Shaping a small helical binder for SEC14-like protein 5

A tryptophan sits in a loop on the CRAL-TRIO domain of human SEC14-like protein 5, beside helices that mix oily side chains with lysines and arginines. This surface is the target for a 63-residue, three-helix minibinder. Every structure here is predicted, and every verdict on binding is computed from the modelled interface rather than measured.

Target sequence: PPALLEEFYAGGWHYQDIDGRPLYILRLGQMDTKGLMKAVGEEALLRHVLSVNEEGQKRCEGSTRQLGRPISSWTCLLDLEGLNMRHLWRPGVKALLRMIEVVEDNYPETLGRLLIVRAPRVFPVLWTLISPFINENTRRKFLIYSGSNYQGPGGLVDYLDREVIPDFLGGESVCNV

Starting binder: MAVFSAEEYEEFDEELRRILRELLDEAEAEGDDDDDVKDFKELFEENESNEDSVRDILMRWLQ

Structure prediction before any mutation:
Amino acid sequence: PPALLEEFYAGGWHYQDIDGRPLYILRLGQMDTKGLMKAVGEEALLRHVLSVNEEGQKRCEGSTRQLGRPISSWTCLLDLEGLNMRHLWRPGVKALLRMIEVVEDNYPETLGRLLIVRAPRVFPVLWTLISPFINENTRRKFLIYSGSNYQGPGGLVDYLDREVIPDFLGGESVCNV
Amino acid sequence: MAVFSAEEYEEFDEELRRILRELLDEAEAEGDDDDDVKDFKELFEENESNEDSVRDILMRWLQ
Repeated sequence: PPALLEEFYAGGWHYQDIDGRPLYILRLGQMDTKGLMKAVGEEALLRHVLSVNEEGQKRCEGSTRQLGRPISSWTCLLDLEGLNMRHLWRPGVKALLRMIEVVEDNYPETLGRLLIVRAPRVFPVLWTLISPFINENTRRKFLIYSGSNYQGPGGLVDYLDREVIPDFLGGESVCNV
Repeated sequence: MAVFSAEEYEEFDEELRRILRELLDEAEAEGDDDDDVKDFKELFEENESNEDSVRDILMRWLQ
């Protein structure tokens, strides 16, 4: 299953943010989450998510050494373009909730910032399902951009250099996530 | 205003209800016969009374 996850899990580490935090990009709306979970199983998907968190910690250690100051958290950029009713698949939502719980239990305080962009009309429904299960400390890290407000002043450039912002979001970086 | 915290990002029940009706109508118009979509549509329609909030309907669906 690792080869399938590498190819079909639409996430990847991508340089650092403006503060030196490692940047993880996830294009959830681009994933066939039902298909992937049926192909690899919930356990393998959870192991993959945990391995992403382990890599994040390693990247924080790297940033700390490179910058000479402590970097202990990372930034996640969540691109929701393409999210639709098929992502409201009941076993998938349950799996997401379990993953949130496991990550919060095993990797507390590792999320520094979550930038959510291009949320479509279905997102408030998903948010209603999951938000009660996200602890308050994690919720403080969320920044949810409406419409095109992730572009231009006050948008992603507050946190990411233009050379790091993916080209599919209007930046200069070729990003194959 | 343009950027919401998790606490600021919330929808009133009436707006969530409108969103769901539109999404389900669109899925029906497109001929989406996915079993999970059909199950959710049936649950939503059975509980479309003013007594049940959309949040309650969603939590019941998740069970």

Each mutant is made from, and compared with, the best design so far. Substituted residues always belong to the binder, and the partners they touch belong to the target.

What happens with asparagine in place of Val3, methionine in place of Phe4, phenylalanine in place of Tyr9 and phenylalanine in place of Asp36? Val3 touches Leu143 and Tyr145, Phe4 pairs backbones with Ile144, and Tyr9 lies against Phe123, Pro124, Trp127 and Ile144. Asp36 forms a salt bridge with Lys34 and a hydrogen bond with Trp89.

Prediction: Binding is essentially unchanged, so the starting design stays. Phe9 keeps the same neighbours, while Phe36 trades polar bonds for contact with Met85 and Leu88. Gains and losses may cancel.

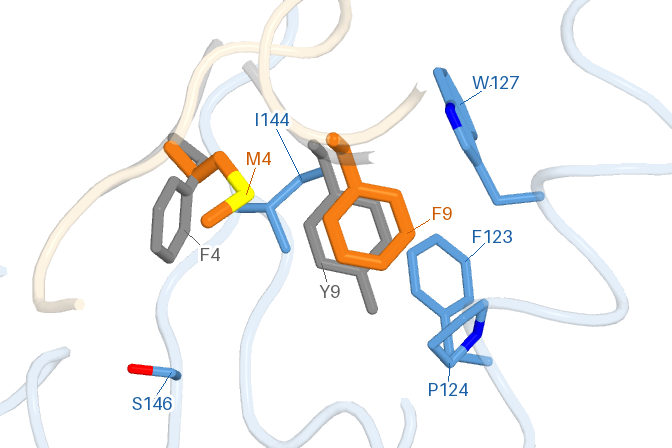
Phenylalanine in place of Tyr9 and methionine in place of Phe4 near Trp127 and Ile144, with old side chains gray, new ones orange and target residues blue. The close-ups each come from a single predicted structure, whose polar contacts are dashed; the text follows the consensus of the predictions, so the two can differ.

What about lysine in place of Ala2, tyrosine in place of Asp36, isoleucine in place of Arg55 and histidine in place of Met59? Ala2 hydrogen-bonds to Ser146, Asp36 holds Lys34 and Trp89, Arg55 touches Thr128, and Met59 touches Leu129.

Prediction: This mutant ranks slightly better and is carried forward. The binder shifts, and its N-terminal residues lose contacts. Tyr36 rests on Met85 and Arg86, His59 bonds to the Thr128 backbone, and binder Asp35 takes over Lys34 and Trp89. Adding a ring while a neighbour keeps the polar bonds may help, though no substitution is isolated.

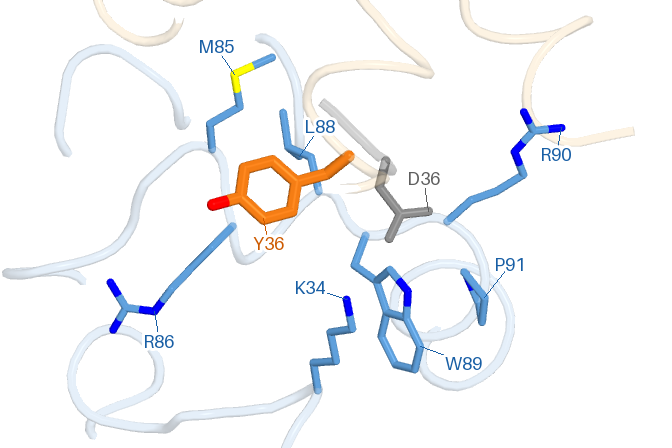
Tyrosine in place of Asp36, near target Lys34, Met85, Arg86 and Trp89.

How does the design fare with tryptophan in place of Leu16, tyrosine in place of Asp35, methionine in place of Leu58 and lysine in place of His59? Both leucines touch Val125 and Thr128, while Asp35 and His59 make the bonds just described.

Prediction: The modelled interaction gets far weaker, and the mutant is dropped. The binder moves, Met58 reaches Phe133, Lys59 has no lasting partner, and Tyr35 touches Lys34 without pairing charges. Larger or longer side chains may fit poorly where the leucines sat.

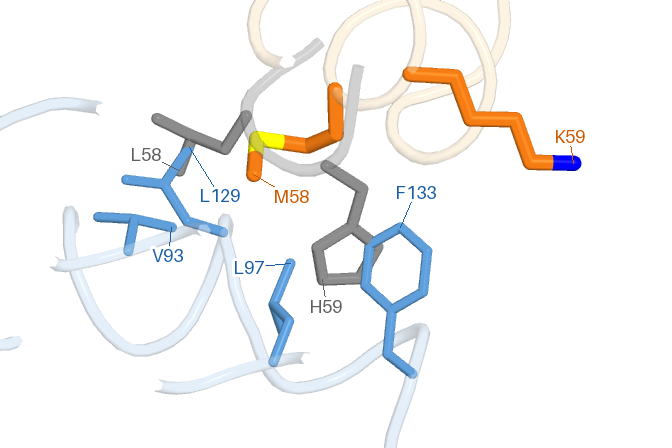
Methionine in place of Leu58 and lysine in place of His59 near target Leu129 and Phe133, with the old binder overlaid on the new pose.

Does lysine in place of Phe12, which rests on Pro124, matter?

Prediction: Binding stays about level, and the substitution is not kept. Lys12 makes no stable contact, suggesting that the ring is dispensable.

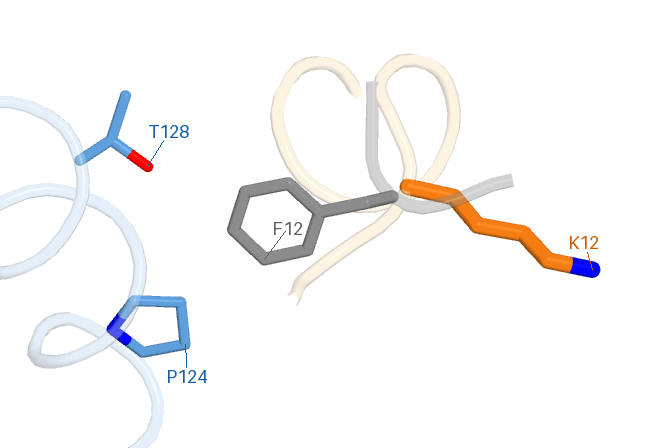
Lysine in place of Phe12, beside target Pro124 and Thr128.

What follows from methionine in place of Phe4, aspartate in place of Glu26, arginine in place of Lys41 and alanine in place of Glu42? Only Glu26 consistently touches the target, through a salt bridge with Arg121.

Prediction: The set is predicted to improve binding and becomes the best design so far. None of the new residues holds a partner in this model, so the contacts do not explain the gain.

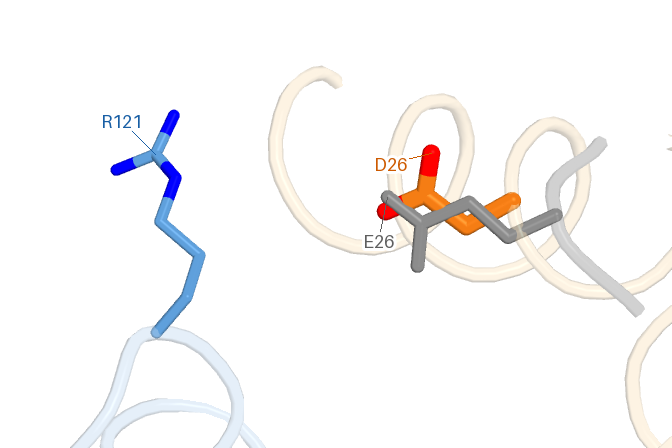
Aspartate in place of Glu26, near target Arg121.

What about lysine in place of Phe12, glycine in place of Asp34, glutamate in place of Asp35 and leucine in place of Phe40? Phe12 touches Pro124, both aspartates pair with target Lys34, and Phe40 covers Met85 and Leu88.

Prediction: This combination ranks worse and is set aside. Glu35 bonds to Trp89, but both bridges to Lys34 disappear and Leu40 misses Leu88. Either loss could contribute.

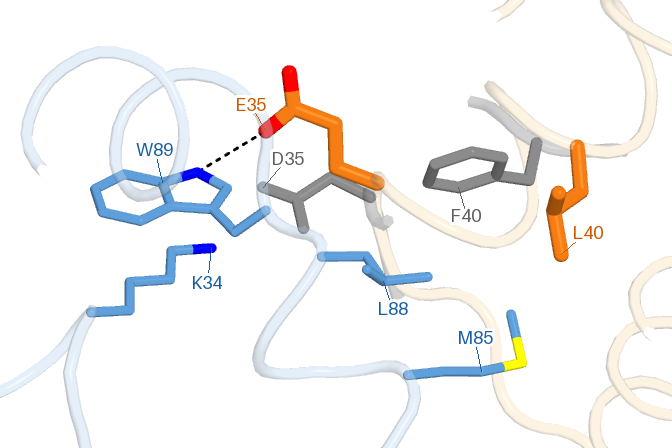
Leucine in place of Phe40 and glutamate in place of Asp35, with target Lys34, Met85, Leu88 and Trp89.

What comes of phenylalanine in place of Met4, alanine in place of Glu14, glycine in place of Leu23 and aspartate in place of Tyr36? The first two lack regular partners, Leu23 touches Met85 and Val122, and Tyr36 touches Met85 and Arg86.

Prediction: Modelled binding is sharply reduced, and nothing is kept. Asp36 pairs with Lys34 but leaves Met85, which Gly23 only grazes. Lost hydrophobic cover is a plausible cause, and glycine may also loosen the first helix.

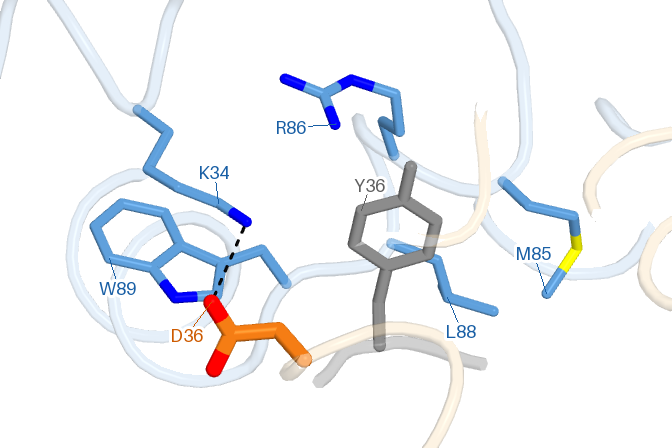
Aspartate in place of Tyr36, near target Lys34, Met85 and Trp89.

How does isoleucine do in place of Phe40, against Met85 and Leu88?

Prediction: The modelled interaction gets slightly stronger, so Ile40 stays. It keeps both partners, and binder Tyr36 now also touches Trp89. Since leucine reached only Met85 in the earlier combination, shape may matter more than size.

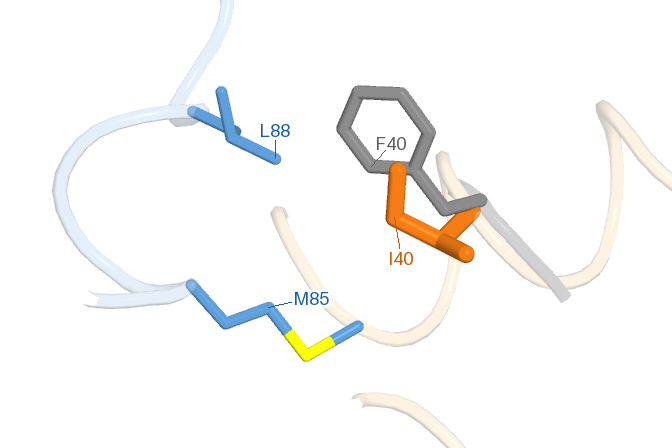
Isoleucine in place of Phe40, beside target Met85 and Leu88.

What happens with lysine in place of Phe12, tyrosine in place of Phe44, glycine in place of Glu51 and glutamate in place of Asp52? Only Phe12 has a regular partner, Pro124.

Prediction: The mutant ranks slightly better, and all four substitutions carry forward. Lys12 just brushes Thr128 and the others form no lasting contacts, leaving the reason unclear.

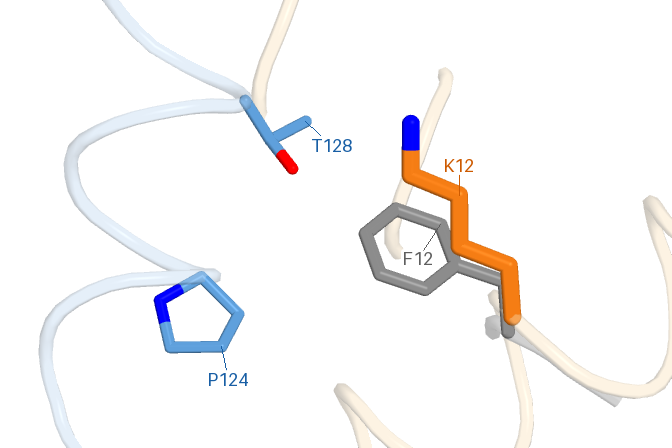
Lysine in place of Phe12, with target Pro124 and Thr128.

What does glutamate do in place of Asp34, the loop residue paired with target Lys34?

Prediction: The ranking holds about steady, and aspartate stays. The longer side chain hardly meets Lys34, so this bridge alone seems to count for little.

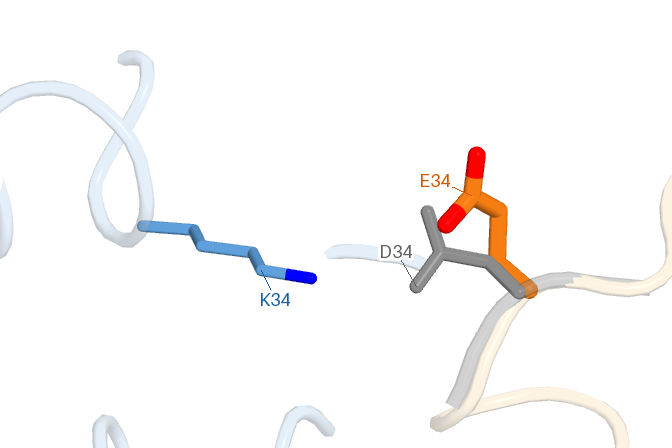
Glutamate in place of Asp34, near target Lys34.

And glutamate in place of Asp33, a loop neighbour with no fixed partner?

Prediction: Binding is effectively unchanged, and the substitution is left behind. Glu33 finds no partner either.

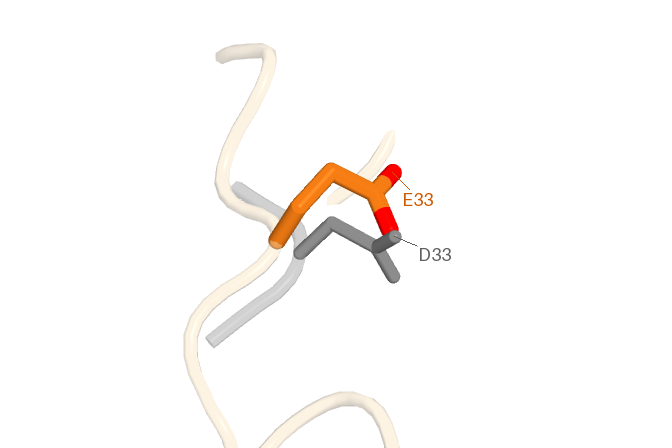
Glutamate in place of Asp33, with no target residue close enough to draw.

What about tyrosine in place of Lys12, glutamate in place of both Asp26 and Asp35, and aspartate in place of Tyr36? Lys12 skims Thr128, Asp26 now pairs with Arg121, Asp35 grazes Lys34, and Tyr36 spans Met85, Arg86 and Trp89.

Prediction: These substitutions are predicted to impair binding greatly and are discarded. Tyr12 adds hydrogen bonds, Glu26 keeps Arg121, and Glu35 and Asp36 both pair with Lys34. However, binder positions 24 and 36 lose Met85, and extra salt bridges apparently cannot replace that packing.

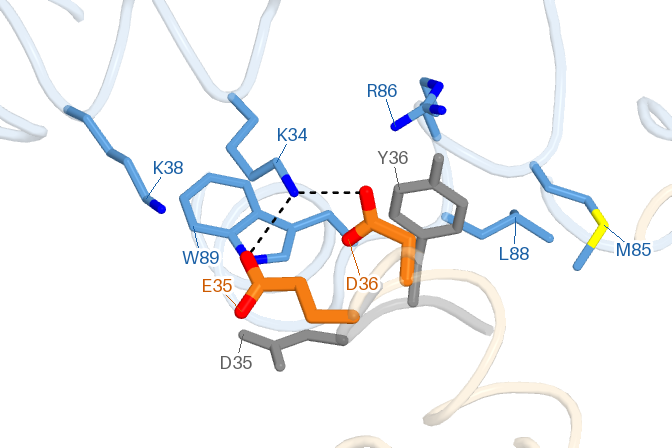
Aspartate in place of Tyr36 and glutamate in place of Asp35, near target Lys34, Lys38, Met85 and Trp89.

Does threonine in place of Ser5, a loop residue without a stable contact, make a difference?

Prediction: The two rank about equally, and serine remains. Thr5 does not engage the target either.

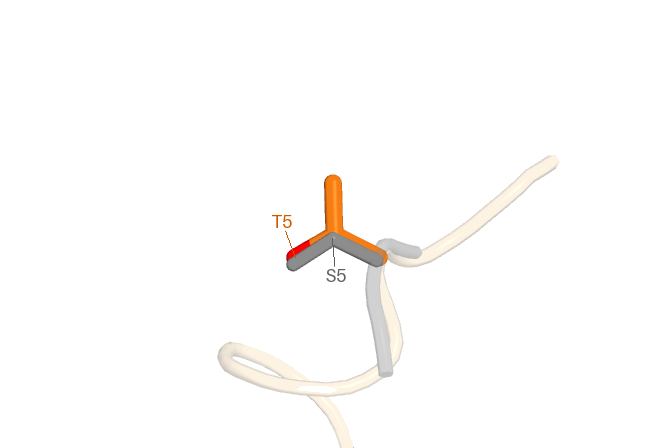
Threonine in place of Ser5, with no target residue near enough to show.

What results from tyrosine in place of Lys12, tryptophan in place of Glu22, glutamine in place of Ile55 and aspartate in place of Gln63? Lys12 and Ile55 brush Thr128, Glu22 pairs with Arg121, and Gln63 has no regular partner.

Prediction: Modelled binding is reduced, and the mutant is not kept. Tyr12 hydrogen-bonds to Pro124 and Thr128, and Asp63 pairs with Lys94, but Trp22 only leans on Arg121. Binder Leu20 and Leu24 also lose Val125 and Met85. The lost charge pairing and packing may outweigh the additions.

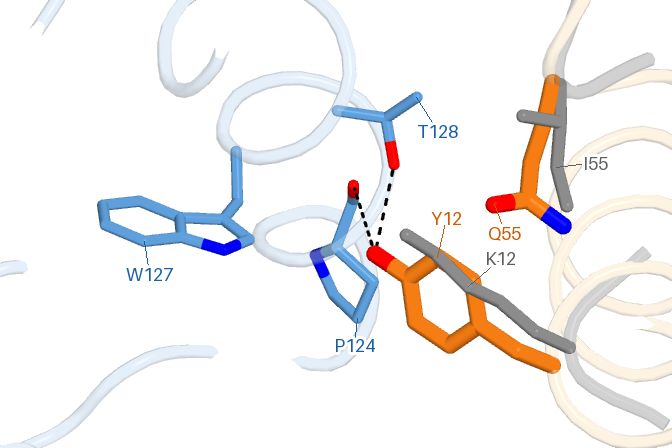
Tyrosine in place of Lys12 and glutamine in place of Ile55, near target Pro124, Trp127 and Thr128.

The best design overall carries Lys2, Met4, Lys12, Asp26, Tyr36, Ile40, Arg41, Ala42, Tyr44, Gly51, Glu52, Ile55 and His59. It ranks far better than the start, and its interface is predicted with confidence.

Final binder: MKVMSAEEYEEKDEELRRILRELLDDAEAEGDDDDYVKDIRALYEENESNGESVIDILHRWLQ

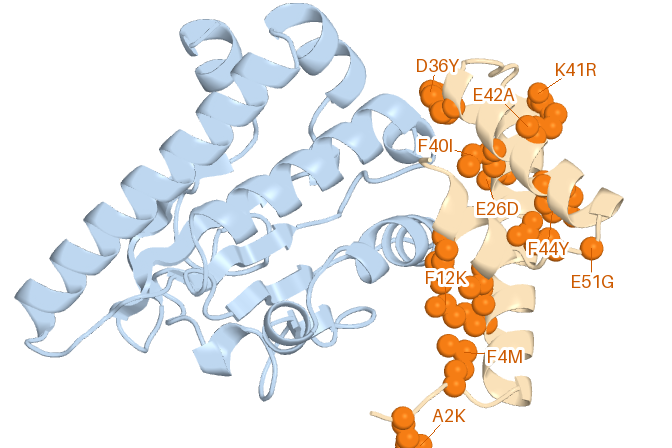
The final complex, with the target pale blue, the binder pale orange and side chains that differ from the start as orange spheres.

The predictions favor broad hydrophobic cover of this target. Binder Leu23, Leu24, Tyr36, Val37 and Ile40 surround target Met85, with the tyrosine also reaching Trp89. Binder Leu16, Ile19, Leu20 and Leu58 cover the helix around Val125, while Trp61 and Leu62 lie against Arg90 and Leu129. Acidic side chains at binder positions 22, 26 and 34 complement Arg121 and Lys34.

The mutants that rank far worse put aspartate back at position 36 or replace the leucines at 16, 23 or 58, although always alongside other substitutions. The models therefore favor keeping those leucines, tyrosine at 36 and isoleucine at 40, and avoiding salt bridges gained at the expense of nonpolar packing.